Researcher: The target is a bacterial GIY-YIG nuclease family protein, with this sequence: MRTCYVYILSSQTRTLYVGVTSDLSRRMAEHRAKIGSRFAAKYNVTRLVHVESFDSISEAIIREKQIKGWRRSKKLALIRMHNPRWRDLADEP

The starting nanobody, numbered sequentially along its chain, is: QVQLQESGGGTVQPGGSLKLSCSAAPERTYRIQSMGWFRQAPGQEREFVAGINVLVGKTYYADSVKGRFTISRDNAMNAVYLQMNSVKAEDTAVYYCAAKDNPLGIRIPEEYDYWGQGTQVTVSS

Predicted starting complex, target first:
């Protein structure tokens, strides 16, 4: 059984990218190297601000599609609920 | 509720090596985003030893163990290890495995939700 993740990346200006993966470490390395998403590369969207974990890729894909369909304000509200300081969940000193 | 079980504790000579293991029961382990090792000697507060951010694999160490101890994770086995090399008398303590569903606050024991029962490590001649 492999954990799947739905995640949200943010730029410094809070441009958002929603993704899903079964290998978050590799996917983050790709985003920071500007590989694998032209949108994330164009807008420098690399800060990991939200993560949801699943034991089913089917449920993760459903959730990712749900979040992608939200207006920007609803995506921001989701992030602020658990990460109001907009901290990078992948980079603690 | 995640259940953690430590193993591998025991007595070791100064300068020796010991490997601790921690396994999580398979239910709900997909929610774990941090795992760590803490230790407590008699009369002392529980202190951070090493931790890992499960999301990206970044590792963290207390200054007192850096270069001597290594934390690692086996994704296939849902297990975390602490390789203890060049052990010192000061390393004598009960070692606890801990986990939580948040990737931040890796060094802060109060932020961990799940704890093992502890395993004794004794460094003596």
């Amino acid at each position: 059984m492999r954990t799947c993740y739905v995640y949200i990346l943010s730029s410094q200006t809070r441009t958002l990218y929603v993704g899903v993966t079964s290998d978050l470490s590799r996917r983050m390395a790709e985003h920071r190297a500007k590989i694998g998403s032209r949108f994330a590369a164009k807008y420098n969207v690399t800060r990991l601000v939200h993560v949801e974990s699943f034991d089913s890729i089917s449920e993760a894909i459903i959730r990712e599609k749900q979040i992608k369909g939200w207006r920007r304000s609803k995506k921001l509200a989701l992030i602020r609920m658990h990460n109001p300081r907009w901290r990078d969940l992948a980079d603690e000193p | 509720q995640v259940q953690l079980q430590e193993s591998g504790g025991g007595t070791v000579q100064p300068g020796g090596s010991l490997k601790l293991s921690c396994s999580a029961a398979p239910e709900r382990t997909y929610r774990i985003q941090s795992m760590g090792w803490f230790r407590q000697a008699p009369g002392q507060e529980r202190e951070f030893v090493a931790g890992i951010n499960v999301l990206v694999g970044k590792t963290y160490y207390a200054d007192s163990v850096k270069g001597r101890f290594t934390i690692s994770r086996d994704n296939a086995m849902n297990a975390v290890y602490l390789q203890m090399n060049s052990v010192k008398a000061e390393d004598t303590a009960v070692y606890y495995c801990a986990a939580k569903d948040n990737p931040l606050g890796i060094r802060i024991p109060e932020e961990y939700d799940y704890w093992g029962q502890g395993t004794q490590v004794t460094v003596s001649s």

Modeller: All structures and effects on binding here are computed predictions, not measurements.

Researcher: Does mutating the binder's Gln33 to His, in CDR1, compromise binding relative to the starting design?

Modeller: No, it's a predicted improvement and becomes the template. Gln33 only grazes Val51 and Ser53 on a target strand, whereas His33 packs against Val51 and hydrogen-bonds to Ser53. A flat ring with polar nitrogens probably suits this pairing of a nonpolar side chain and a hydroxyl.

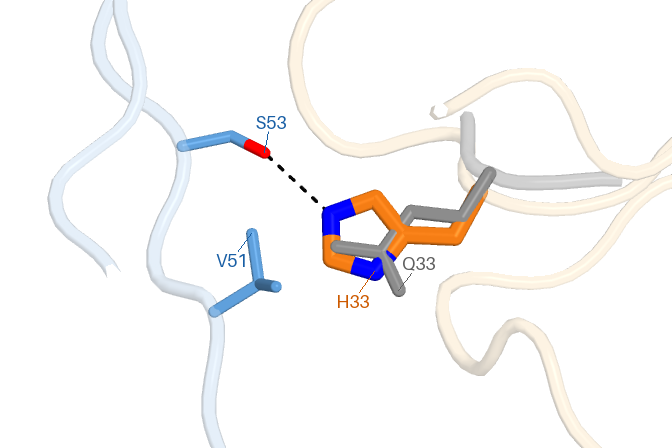
Gln33 to His beside target Val51 and Ser53, with the old side chain gray, the new one orange and target residues blue. Dashes in these pictures mark polar contacts in a single prediction; the description keeps to bonds found in a majority of the models.

Researcher: I'm tempted to drop Ile106 to Leu, in CDR3, from the panel. Would that mean missing a better binder?

Modeller: No, drop it; predicted binding declines. Ile106 makes a backbone hydrogen bond to target Glu92, which Leu106 trades for packing on target Pro93. The binder's Lys58 also loses its bond to the Glu92 backbone, so the new packing apparently falls short of repaying the polar losses.

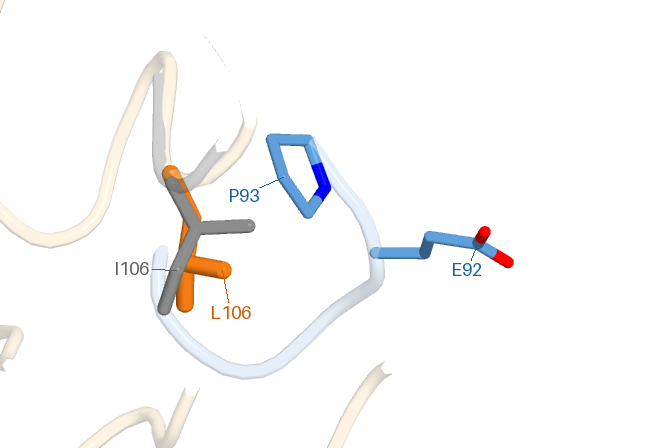
Ile106 to Leu near target Glu92 and Pro93.

Researcher: Does the variant with Tyr30 to Leu in CDR1 and Gly105 to Arg in CDR3 bind more tightly than the template?

Modeller: No, less tightly in the prediction. Leu30 keeps tyrosine's packing on target Thr3, Phe54 and Asp55 and its backbone bond to Ser53, but no longer packs on Ser53. Arg105 merely retains glycine's backbone bond to target Glu92. Binder Val56 gains packing on target Ser25, while His33 comes off target Val51. The aromatic ring may cover this patch better, though either mutation could be responsible.

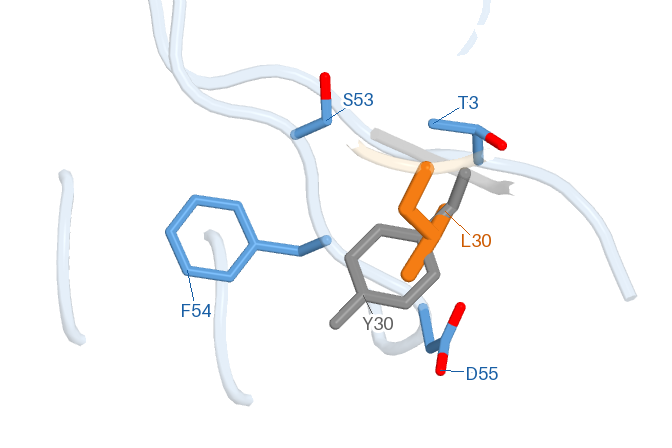
Tyr30 to Leu among target Thr3, Ser53, Phe54 and Asp55.

Researcher: Do Lys100 to Ala, Asp101 to Thr and Ile106 to Leu, together in CDR3, compromise binding?

Modeller: Yes, predicted binding falls sharply. Positions 100 and 101 have no steady target contact before or after, and Leu106 gives up the backbone bond to target Glu92 while only brushing Pro93. Binder Tyr30, His33 and Lys58 lose contacts with target Thr3, Val51 and Glu92, respectively. Such scattered losses suggest the charged residues may support the loop's shape.

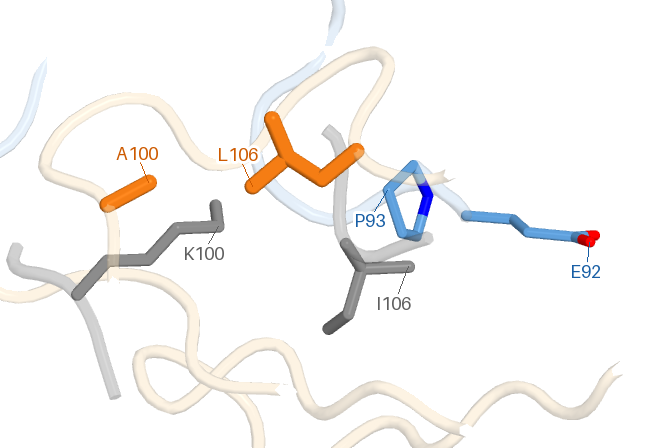
Ile106 to Leu and Lys100 to Ala, with target Glu92 and Pro93.

Researcher: Would I miss a better binder by dropping the combination of Asp101 to Thr, Asn102 to Ser and Ile106 to Leu?

Modeller: No, drop it; it's predicted to be far worse. The variant has no reliable placement on the target, so I can't describe new contacts. Of these template residues, only Ile106 holds the target steadily, at Glu92. Asp101 to Thr and Ile106 to Leu recur from the previous round, but their effects here can't be separated.

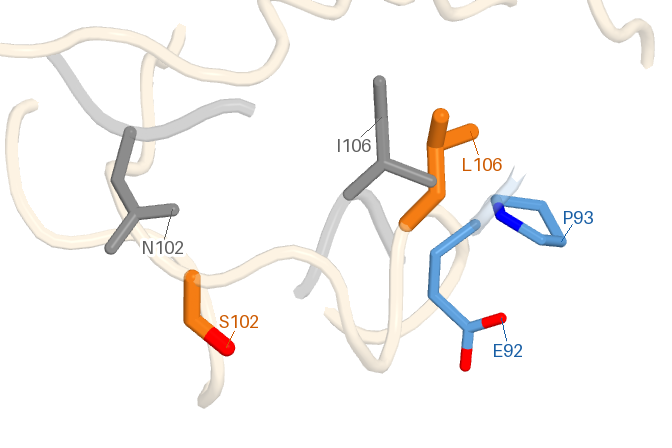
Ile106 to Leu and Asn102 to Ser, with target Glu92 and Pro93.

Researcher: Does Ser34 to Ala, in CDR1, tighten binding?

Modeller: No, it's predicted to bind about as tightly, and the template stays. Neither side chain makes steady contact with the target, so the hydroxyl seems dispensable. Binder Ile106 loses its backbone bond to target Glu92 without an evident cost.

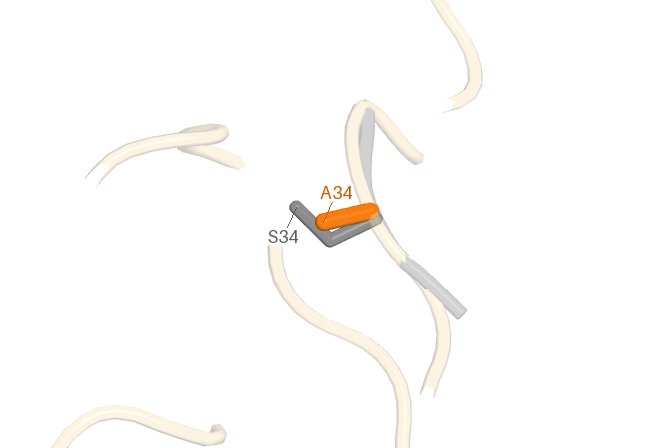
Ser34 to Ala, with no target residue close enough to be drawn.

Researcher: Do Asn53 to Asp and Leu55 to Val, both in CDR2, compromise binding?

Modeller: Yes, the prediction is much worse, with no dependable binding orientation. In the template, Asn53 hydrogen-bonds to the backbone of target Leu89, and Leu55 packs against target Tyr5, Leu24 and Val51. Aspartate lacks the amide that can donate to a backbone carbonyl, and valine has less reach into a hydrophobic patch. Either could account for the loss.

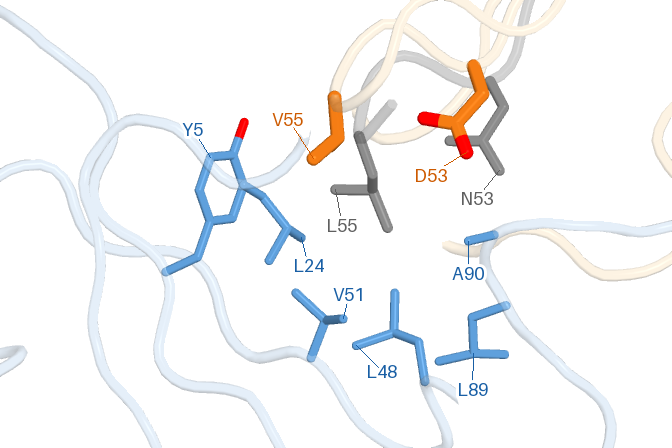
Leu55 to Val and Asn53 to Asp, laid onto the template's pose near target Tyr5, Leu24, Val51 and Leu89.

Researcher: I'm tempted to drop Lys58 to Arg, in CDR2, paired with Leu104 to Phe, in CDR3. Would I be missing anything?

Modeller: No, drop it; expected binding declines steeply, and the pose becomes uncertain. Lys58 normally forms a salt bridge with target Asp91 and bonds to the Glu92 backbone, while Leu104 rests on target Arg87, Leu89 and Glu92. The replacements preserve charge and hydrophobicity but add bulk, so shape may be the problem at either site.

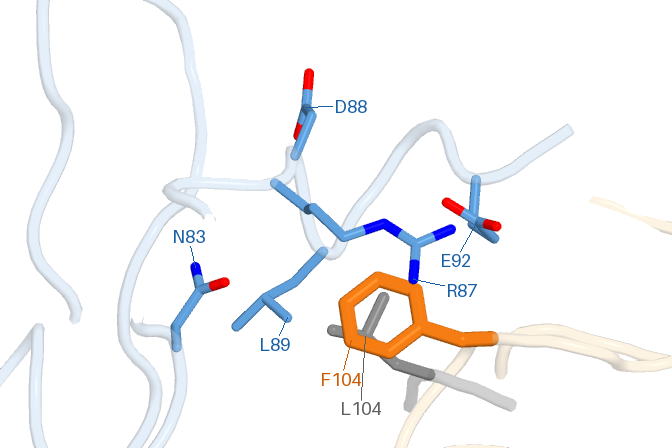
Leu104 to Phe near target Arg87, Leu89 and Glu92.

Researcher: Does the variant with Leu104 to Trp and Ile106 to Arg bind more tightly?

Modeller: No, far less tightly in the prediction, and it finds no convincing pose. Tryptophan may be too large for leucine's place against target Arg87, Leu89 and Glu92, echoing the phenylalanine variant. But arginine also brings a charge where Ile106 bonds to Glu92 through its backbone, so the cause remains open.

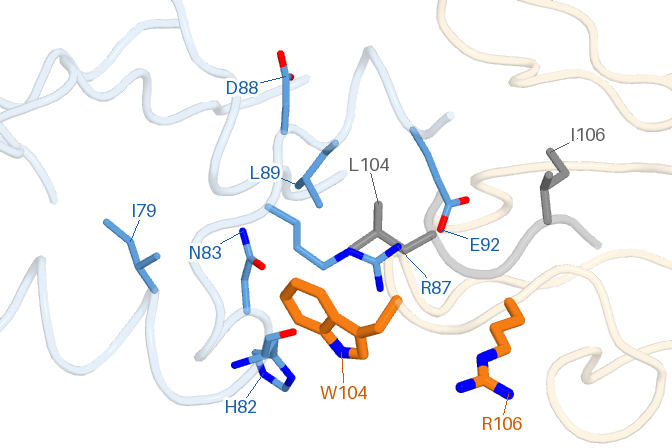
Leu104 to Trp and Ile106 to Arg, laid onto the template's pose near target Arg87, Leu89 and Glu92.

Researcher: Do Arg31 to Leu and Ser34 to Ala in CDR1, with Asn102 to Ser in CDR3, compromise binding?

Modeller: No, they're a predicted improvement, and all three join His33 in the template. The contacts don't explain it. Position 31 only skims target Ser53 with either side chain, positions 34 and 102 still lack steady contacts, and binder Gly105 and Ile106 lose their backbone bonds to target Glu92. Ala34 was neutral alone, which hints at the other mutations or the combination.

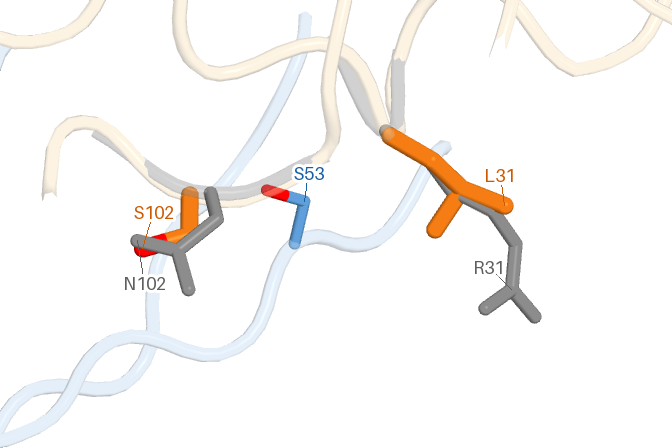
Arg31 to Leu and Asn102 to Ser, with target Ser53.

Researcher: Would dropping the combination of Leu55 to Val, Pro103 to Arg and Leu104 to Met mean missing a better binder?

Modeller: No, drop it; it's predicted to be much weaker, with no trustworthy pose. It alters Leu55, which sits on target Tyr5, Leu24 and Val51, along with Pro103 and Leu104, which both cover target Leu89. Shortening one hydrophobic side chain while replacing rigid proline with flexible, charged arginine plausibly disrupts this packing, though no mutation is isolated.

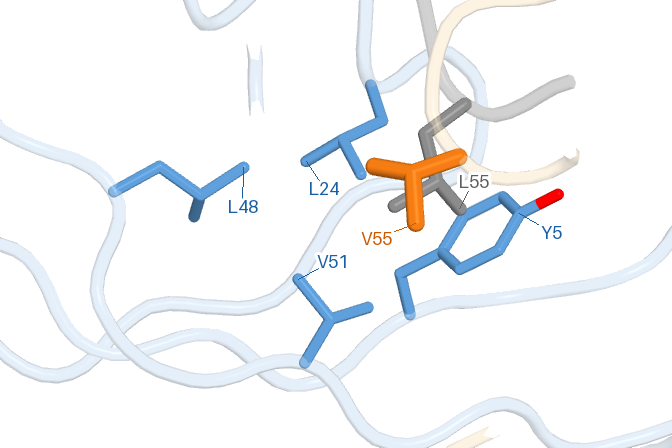
Leu55 to Val near target Tyr5, Leu24, Leu48 and Val51.

Researcher: Does Tyr60 to Phe, in CDR2, bind more tightly than the template?

Modeller: No, less tightly by prediction. The ring still packs on target Glu92 and Pro93, but the hydrogen bond to the Glu92 backbone goes with the hydroxyl. Binder Lys58 also loses its salt bridge to target Asp91 and its bond to Glu92, although Ile106 gains packing on Pro93. The hydroxyl seems to help position the target's C-terminal tail.

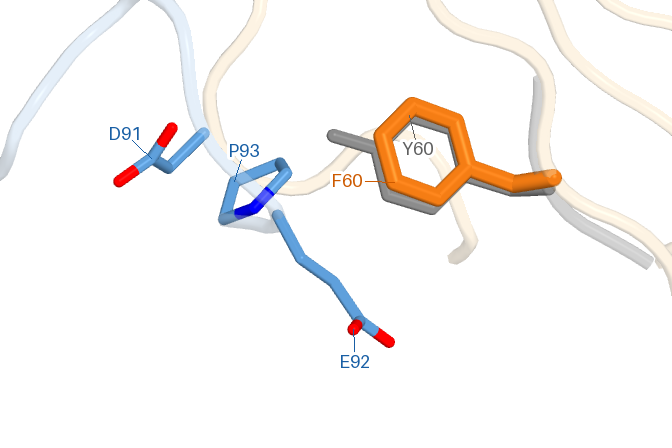
Tyr60 to Phe beside target Asp91, Glu92 and Pro93.

Researcher: Do Lys58 to Ile and Tyr60 to Lys compromise binding?

Modeller: Yes, predicted binding is weaker. Ile58 can form neither lysine's salt bridge to target Asp91 nor its bond to the Glu92 backbone, and it scarcely reaches target Ala90. Lys60 keeps packing on Pro93 but loses tyrosine's contacts with Glu92. Moving the positive charge along apparently doesn't replace those polar interactions.

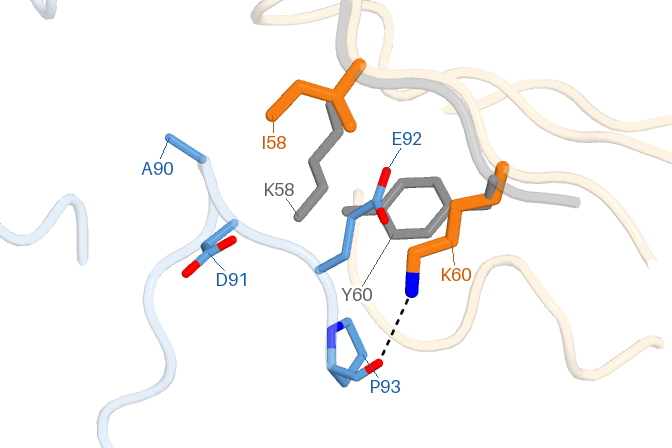
Lys58 to Ile and Tyr60 to Lys beside target Ala90, Asp91, Glu92 and Pro93.

Researcher: I'm tempted to drop Lys100 to Ala on its own. Would that mean missing a better binder?

Modeller: No, drop it; computed binding declines. Neither residue touches the target steadily, so contacts offer no explanation. Lysine may support CDR3 from within, and its removal may have contributed to the earlier loss in combination.

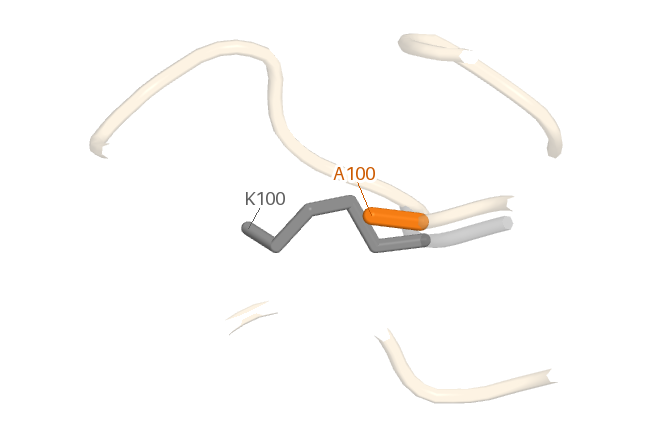
Lys100 to Ala, with no target residue near enough to be drawn.

Researcher: Does the variant with Ile106 to Leu and Arg107 to Leu, in CDR3, bind more tightly?

Modeller: Yes, more tightly in the prediction, and it becomes the template. Ile106 had no steady contact by now and Arg107 only grazed target Pro93, whereas both leucines pack against that nonpolar ring. Binder Lys58 and Tyr60 switch their hydrogen bonds from the backbone of target Glu92 to that of Asp91, and the Lys58 salt bridge goes. Leu106 alone was worse in an earlier template, so its value probably depends on Leu107 or the intervening mutations.

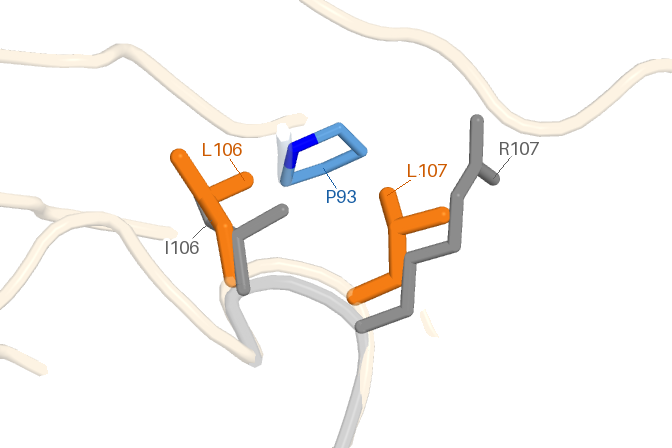
Arg107 to Leu and Ile106 to Leu around target Pro93.

Researcher: Do Leu31 to His, Gly105 to Arg and Leu107 to Arg compromise binding?

Modeller: Yes, severely, according to the prediction. Positions 31 and 105 remain in glancing contact with target Ser53 and Pro93, respectively. Arg107 gives up leucine's packing on Pro93, and binder Lys58 loses its bond to the backbone of target Asp91. A looser hold on the tail is a plausible cause, but I can't assign it to one mutation.

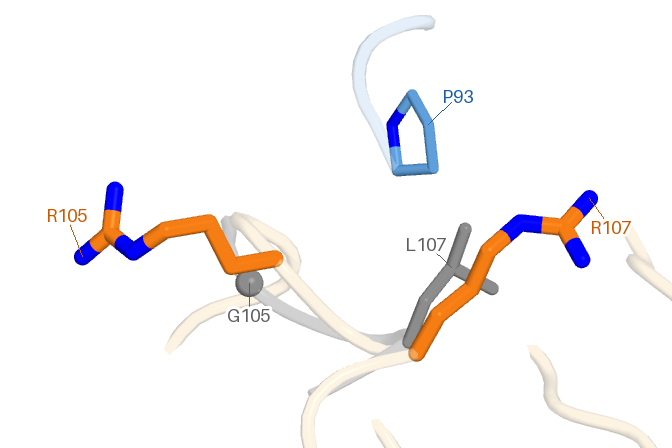
Leu107 to Arg and Gly105 to Arg near target Pro93.

Researcher: Would I miss a better binder by dropping Gly105 to Ile?

Modeller: No, drop it; predicted binding falls a long way. Glycine just brushes target Pro93, and isoleucine adds only marginal contact with target Arg87 and Glu92. Binder Leu107 comes off Pro93, and Lys58 and Tyr60 lose their bonds to the backbone of target Asp91, although the Lys58 salt bridge returns. The loop probably needs glycine's small size or flexibility, which also fits the arginine variants.

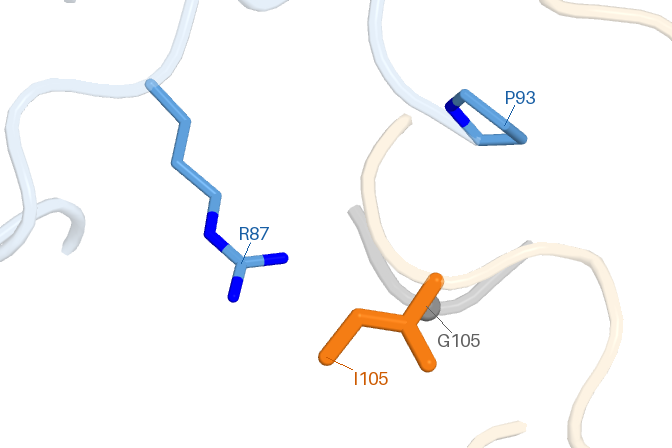
Gly105 to Ile near target Arg87 and Pro93.

Researcher: Does the variant with Leu31 to Gly and Leu107 to Arg bind more tightly?

Modeller: No, it's predicted to bind far less tightly. Gly31, like leucine, hardly meets target Ser53. Arg107 exchanges packing on target Pro93 for a salt bridge to Glu92. Binder Lys58 swaps its bond to the backbone of target Asp91 for a salt bridge with that residue, and sits near the like charge of target Arg32. The salt bridges apparently don't compensate, though glycine may also loosen CDR1.

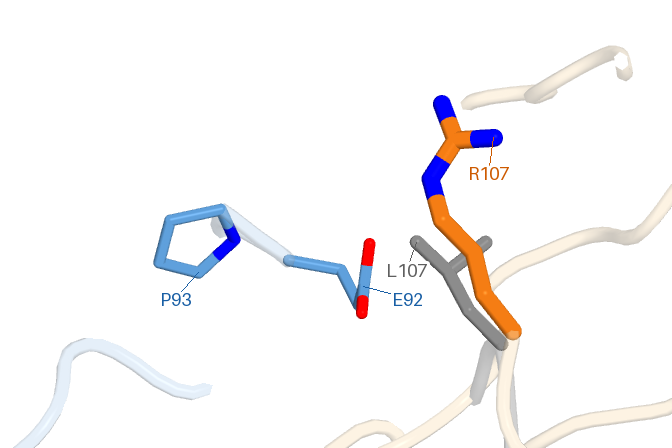
Leu107 to Arg beside target Glu92 and Pro93.

Researcher: Which design is best overall?

Modeller: The current template, which has a confidently modelled interface and far better predicted binding than the start. It carries Arg31 to Leu, Gln33 to His, Ser34 to Ala, Asn102 to Ser, Ile106 to Leu and Arg107 to Leu.

Its sequence is: QVQLQESGGGTVQPGGSLKLSCSAAPERTYLIHAMGWFRQAPGQEREFVAGINVLVGKTYYADSVKGRFTISRDNAMNAVYLQMNSVKAEDTAVYYCAAKDSPLGLLIPEEYDYWGQGTQVTVSS

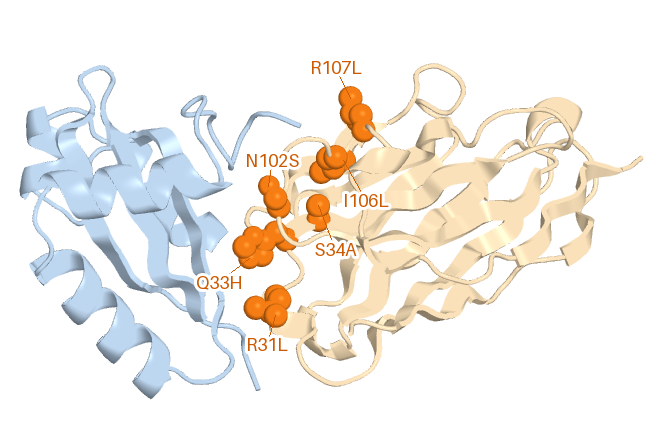
The final complex, with the target pale blue, the binder pale orange and the side chains that differ from the start as orange spheres.

Researcher: What does this target want from a binder?

Modeller: The predictions favor well-fitted nonpolar packing alongside hydrogen bonds to the target's backbone. In CDR1, that means aromatic Tyr30 over target Thr3 and Ser53 through Asp55, and His33 against target Val51 and Ser53. In CDR2, Leu55 covers target Tyr5, Leu24 and Val51, and Val56 meets target Ser25 and Ala90. The donors Asn53, Lys58 and Tyr60 hold the target's backbone, the first at Leu89 and the others at Asp91. In CDR3, Pro103 and Leu104 cover target Leu89, while Leu106 and Leu107 pack on target Pro93.

The predictions argue against removing the binder's Tyr60 hydroxyl, enlarging Gly105 or trimming Lys100. With less certainty, because the mutations came in combinations, they also disfavor shortening Leu55, placing aromatics at 104 and trading the packing at 107 for a charge, even one that forms a salt bridge.